The target is a DUF222 domain-containing protein from Mycobacteriaceae, or possibly one domain of it. The site considered here is a largely helical surface bordered by loops from both ends of the chain.

Target sequence: MSTTARRPEPIGIDDDFELLEEQIAALKELARLDDVPEGRAYDFGIRWGAALAGRFRRLVHYSCLGVLDEPAERRFQSLCGDLRSVSELIERFDLARPRFTDTPSHPTLR

The binder is a helical miniprotein of 91 residues, and its starting sequence is the first working design: MSKLDKLIEEVKEEIQEYFDQFLKKLDDLDERFKKKIKEIFNIFLDDLEYYKHDLEGLSYEEMSKILKDIFEAGKELIQFQVEKYLKKKKQ

Every structure and every effect on binding described here is computed, not measured.

Is the Q81M mutant predicted to lose affinity for the target? No, affinity is about preserved. Methionine replaces a polar amide in binder helix 3 with a flexible hydrophobic chain, but neither version has a reliable placement on the target. The substitution is not kept.

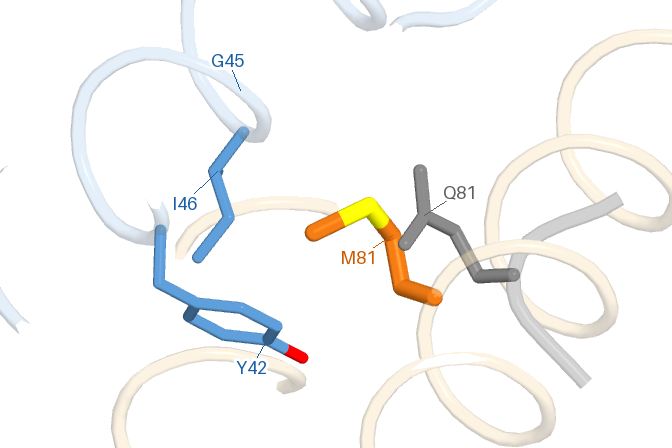
Q81M is shown near target Tyr42, Gly45 and Ile46, with the old side chain gray, the new one orange and target residues blue. Only one of the repeated predictions is pictured each time, with dashes for its possible hydrogen bonds; some don't hold up in repeat predictions, and the text doesn't count them.

If we swap in E83K, does the modelled binder hold on any differently? Not really. Reversing this charge in helix 3 leaves the binding mode just as uncertain, and the working design keeps Glu83.

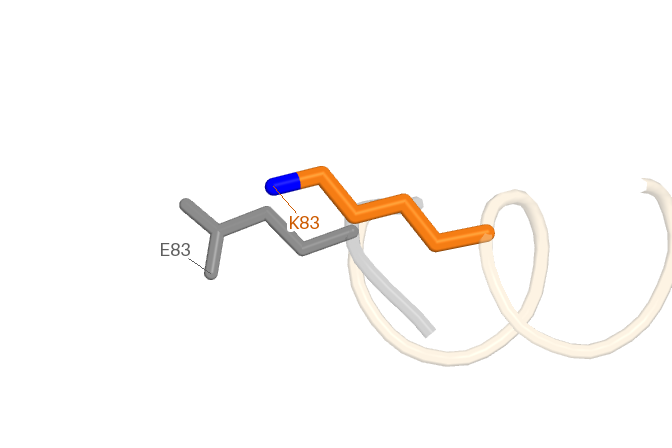
E83K is shown, with no target residue near enough to draw.

Do L58K and F80P together help or harm predicted binding? They harm it and are dropped. A binder loop leucine becomes charged, while proline enters helix 3. Proline may disrupt the helix, but the two effects cannot be separated.

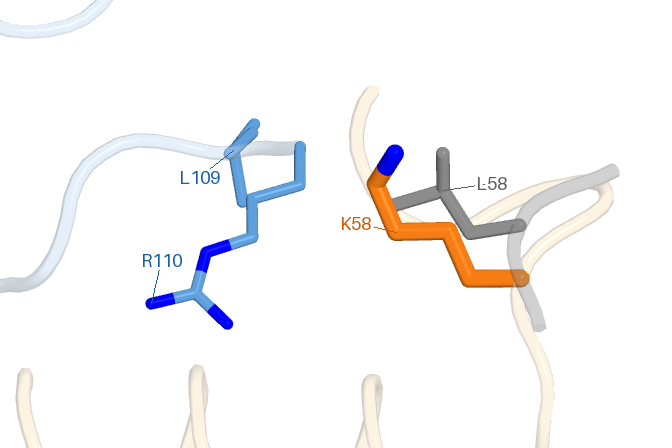
L58K is shown near target Leu109 and Arg110, with the old binder overlaid on the new pose.

Is the mutant with R32V and F80Y expected to lose affinity? Yes, and it is set aside. Binder helix 2 loses a positive charge, and a ring in helix 3 gains a hydroxyl. There are no dependable contacts to explain the loss.

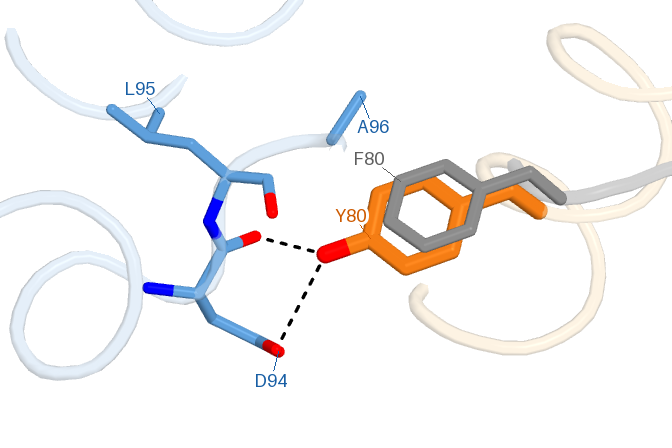
F80Y is shown beside target Asp94, Leu95 and Ala96.

With R32K, I43A and I66S, does the predicted hold change? Yes, it weakens, so none is kept. Lysine preserves a charge in helix 2, while isoleucines in helices 2 and 3 give way to smaller residues. Lost hydrophobic bulk could matter, though the docking is too uncertain to say where.

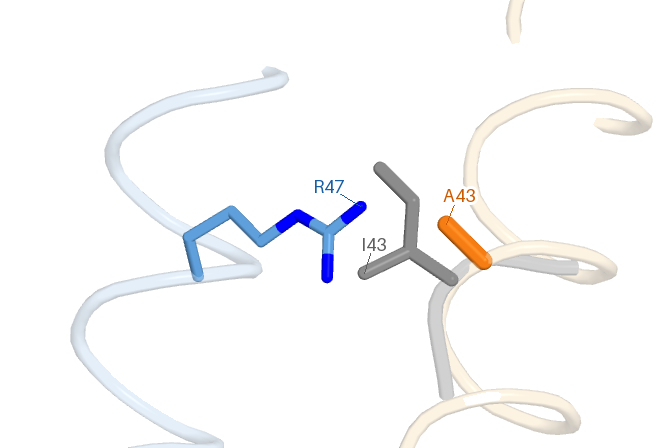
I43A is shown near target Arg47, with the old binder overlaid on the new pose.

Does A73D help or harm computed binding? Neither, really. Adding a carboxylate to helix 3 leaves the binder without a settled position, and Ala73 stays.

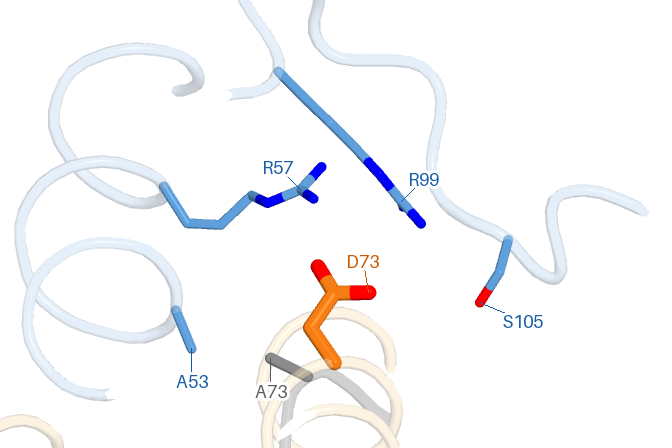
A73D is shown among target Ala53, Arg57, Arg99 and Ser105.

Does pairing A73V with F80L cost predicted affinity? Yes, and the pair is discarded. Helix 3 gains a branched valine, which generally suits helices less than alanine, and loses an aromatic ring. Either change could be responsible.

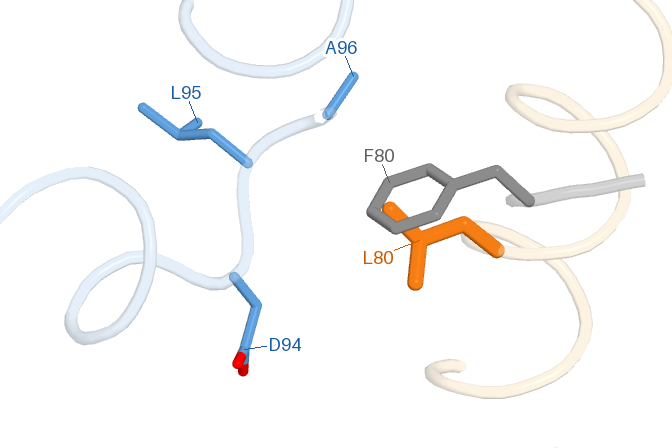
F80L is shown beside target Asp94, Leu95 and Ala96.

If we introduce I66Y, A73E and K84H, does the modelled binder hold on differently? Yes, it loses hold. Helix 3 receives a bulky ring, an acid and a largely neutral histidine, but no trustworthy pose shows what they touch. The working design is still the starting sequence.

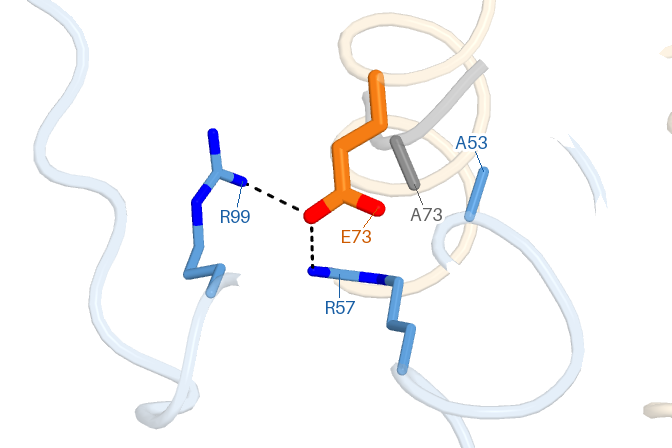
A73E is shown among target Ala53, Arg57 and Arg99.

Are E39I and L58Q predicted to help or harm binding? Neither, really. In the binder loop, Gln58 forms a hydrogen bond to the backbone of target Arg6, while Ile39 in helix 2 finds no consistent partner. A definable contact brings no clear gain here, and neither substitution is kept.

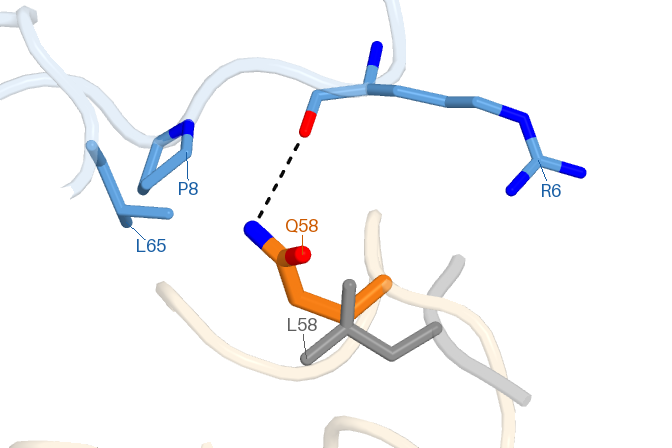
L58Q is shown near target Arg6, Pro8 and Leu65, with the old binder overlaid on the new pose.

Does the mutant with D54R and L77R lose computed affinity? Yes, so it is dropped. One arginine reverses a loop charge, and the other replaces a hydrophobic residue in helix 3. Extra positive charge may suit this arginine-rich site poorly, but no reliable contacts confirm that.

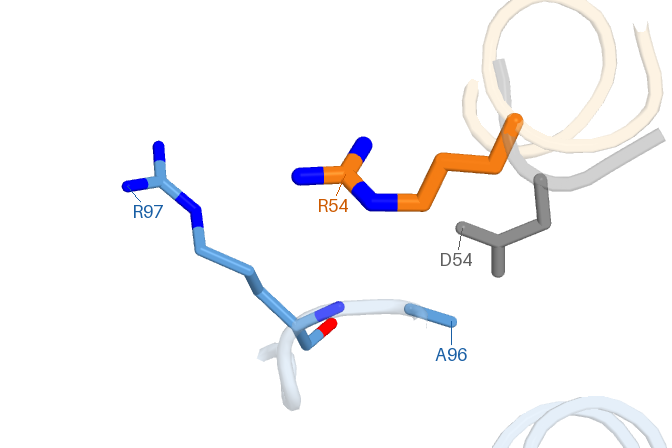
D54R is shown near target Ala96 and Arg97, with the old binder overlaid on the new pose.

If we swap in L58F, is the binder predicted to hold on any differently? Yes, it holds on far better. With leucine in this loop position the binder has no dependable placement, whereas Phe58 rests against target Arg7, Tyr62, Leu65 and Val67. A broad, flat ring probably covers this mostly hydrophobic patch more fully than leucine can, helping to fix the binder in place. As the only change, L58F earns the credit, and this mutant becomes the working design.

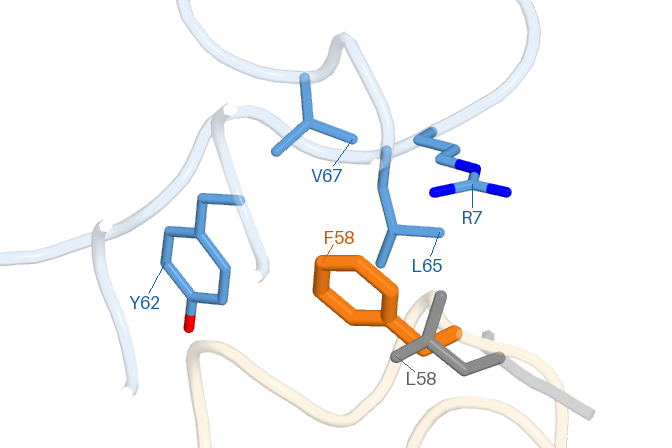
L58F is shown with target Arg7, Tyr62, Leu65 and Val67, with the old binder overlaid on the new pose.

Do L55I and L77F help or harm modelled binding? They help, and both are carried forward. In binder helix 3, Leu77 lies against target Gly49 and Ala50, and Phe77 keeps these contacts while reaching Ile46 and Ala96. Such small target residues plausibly leave room for a ring. In the loop, binder Leu55 only grazes target Tyr62, and Ile55 has no lasting contact.

Elsewhere, binder Tyr51 now meets target Arg55, and binder Ile70 meets Arg58. Binder Phe33 and Lys36 lose their packing against target Tyr42 and Ile46 respectively, and a backbone hydrogen bond between binder Gln81 and Tyr42 disappears. Phe77 offers a plausible explanation for the gain, but it is not tested alone.

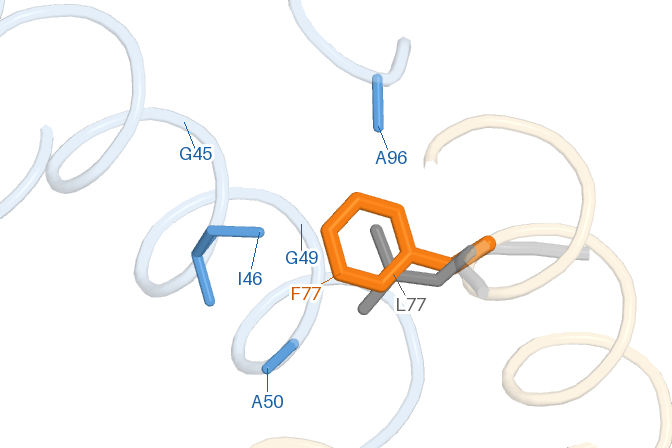
L77F is shown with target Gly45, Ile46, Gly49, Ala50 and Ala96.

Is the mutant with K36V and I66T expected to lose affinity? Yes, a great deal, and it is rejected. In helix 2, Val36 still touches target Tyr42 but cannot reproduce the lysine's salt bridge to Asp43. In helix 3, Ile66 lies against target His61 and Tyr62, whereas the smaller, polar Thr66 keeps only His61, adding a hydrogen bond to it.

Binder Asp47, Phe58 and Asp69 also lose packing against target Arg55, Leu65 and His61 respectively, and Asp69 approaches the like-charged target Asp102. New contacts, from binder Tyr50 to target Arg55 and binder Ala73 to target Arg57, apparently fail to compensate. The loss could stem from either substitution or both.

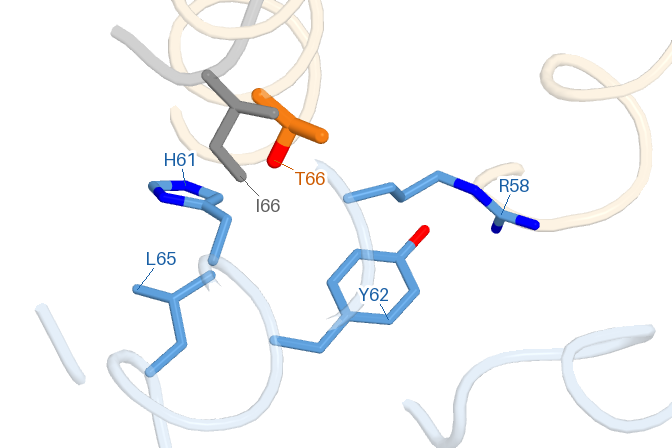
I66T is shown with target Arg58, His61, Tyr62 and Leu65.

With F58D, does the predicted hold change? Yes, it weakens, so Phe58 stays. In the working design this loop ring sits against target Tyr62, Leu65 and Val67, while aspartate makes no persistent contact. The salt bridge from binder Glu62 to target Arg7 also goes, as does the packing of binder Ile70 against target Arg58. A short, charged side chain presumably prefers water to this hydrophobic patch.

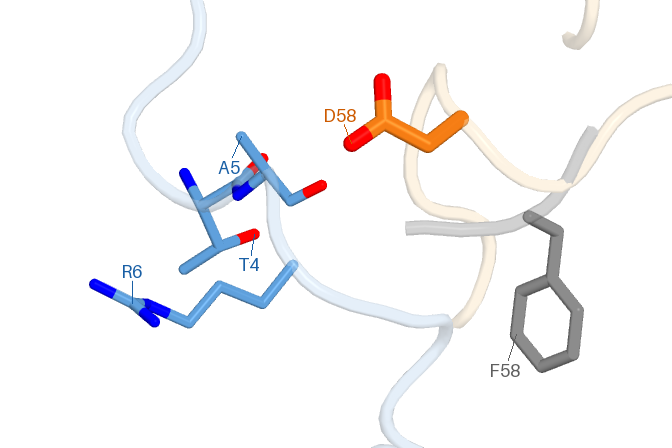
F58D is shown near target Thr4, Ala5 and Arg6, with the old binder overlaid on the new pose.

Does F80I help or harm predicted binding? It harms it severely and is not kept. Phe80 in helix 3 leans against target Asp94, and with isoleucine the binder can no longer be placed reliably. That contact alone hardly explains so large an effect. The ring's particular shape may matter, which would fit the earlier losses with proline, tyrosine and leucine here, although each came with another substitution.

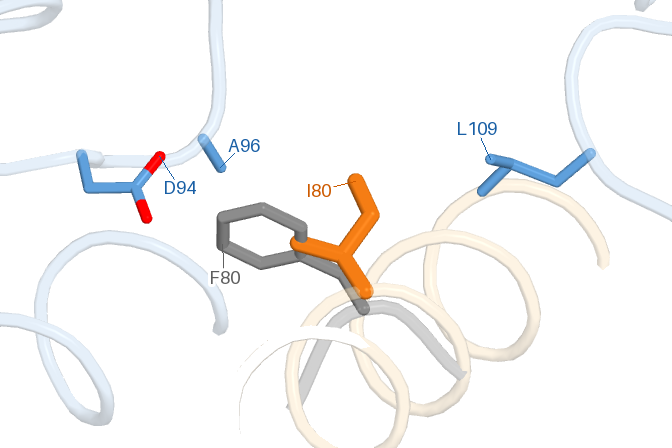
F80I is shown near target Asp94, Ala96 and Leu109.

Does the mutant with H53E, D54G and A73S lose modelled affinity? No, it gains affinity and becomes the working design. In helix 3, Ser73 preserves alanine's contact with target Ala53 and adds a hydrogen bond to Arg99. In the loop, binder residue 53 only brushes target Ile11, whether histidine or glutamate.

Binder Asp54 gives up packing against target Ile11 and Tyr62, a salt bridge to Arg58 and a hydrogen bond to Tyr62, leaving Gly54 to skim Pro8, Pro10 and Ile11. Binder Ile70 also parts from target Arg58. The serine's new bond or a more relaxed loop may outweigh these losses, but no substitution can be credited individually.

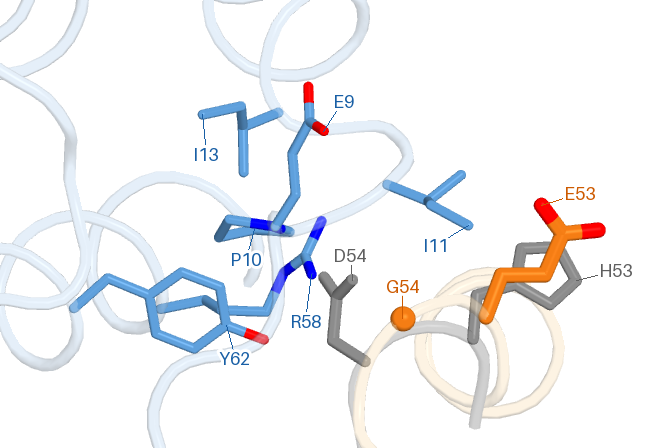
D54G and H53E are shown with target Glu9, Pro10, Ile11, Ile13, Arg58 and Tyr62.

If we swap in Y51D and F58W, does the computed hold differ? Yes, it becomes much weaker, and both are discarded. In helix 2, Tyr51 hydrogen-bonds to the backbone of target Gly54 and Arg55 and lies against Arg55 and Arg58. Asp51 scarcely reaches Arg58, and binder Asp47 loses its packing against Arg55 too. In the loop, Trp58 retains the phenylalanine's contacts with target Tyr62, Leu65 and Val67 and adds Glu9. This suggests that a complementary charge cannot replace the tyrosine's reach, though a cost from the larger tryptophan cannot be excluded.

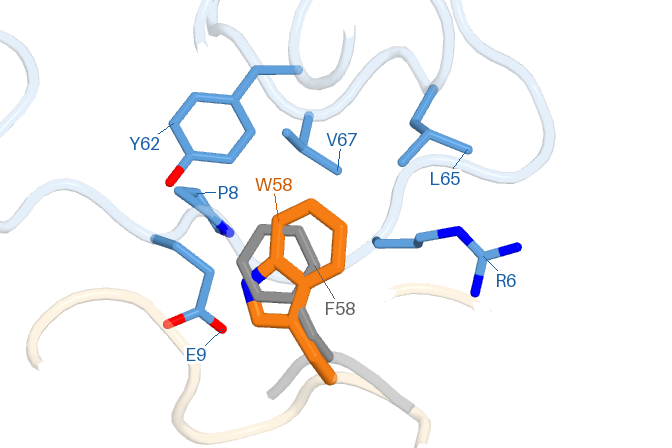
F58W is shown with target Arg6, Pro8, Glu9, Tyr62, Leu65 and Val67.

The best design overall carries H53E, D54G, L55I, L58F, A73S and L77F. It has a confidently modelled interface and is predicted to bind far better than the start.

Its sequence is: MSKLDKLIEEVKEEIQEYFDQFLKKLDDLDERFKKKIKEIFNIFLDDLEYYKEGIEGFSYEEMSKILKDIFESGKEFIQFQVEKYLKKKKQ

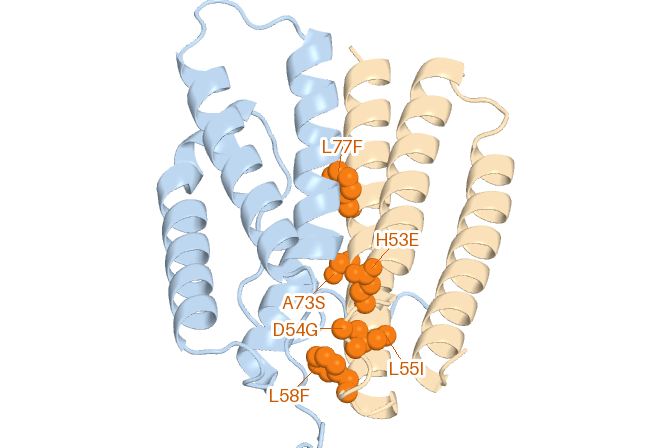
The final complex is shown with the target pale blue, the binder pale orange and side chains that differ from the start as orange spheres.

For this target, the predictions most clearly favor phenylalanine at binder position 58, against target Tyr62, Leu65 and Val67, and at position 80, which finally rests against target Leu95 and Ala96. Combined mutants also support a ring at 77 over target Gly49 and Ala50, tyrosine at 51 reaching the target backbone, a hydrophobic residue at 66 beside target His61 and Tyr62, and a small hydrogen-bonding residue at 73 near target Arg99.

Around these, the favored design pairs opposite charges, including binder Lys36 with target Asp43, binder Asp47 with target Arg55, and binder Asp69 with target Arg57 and Arg99. The predictions argue against aspartate at 58 and isoleucine at 80 and, less directly, against shortening the side chains at 36, 51 and 66.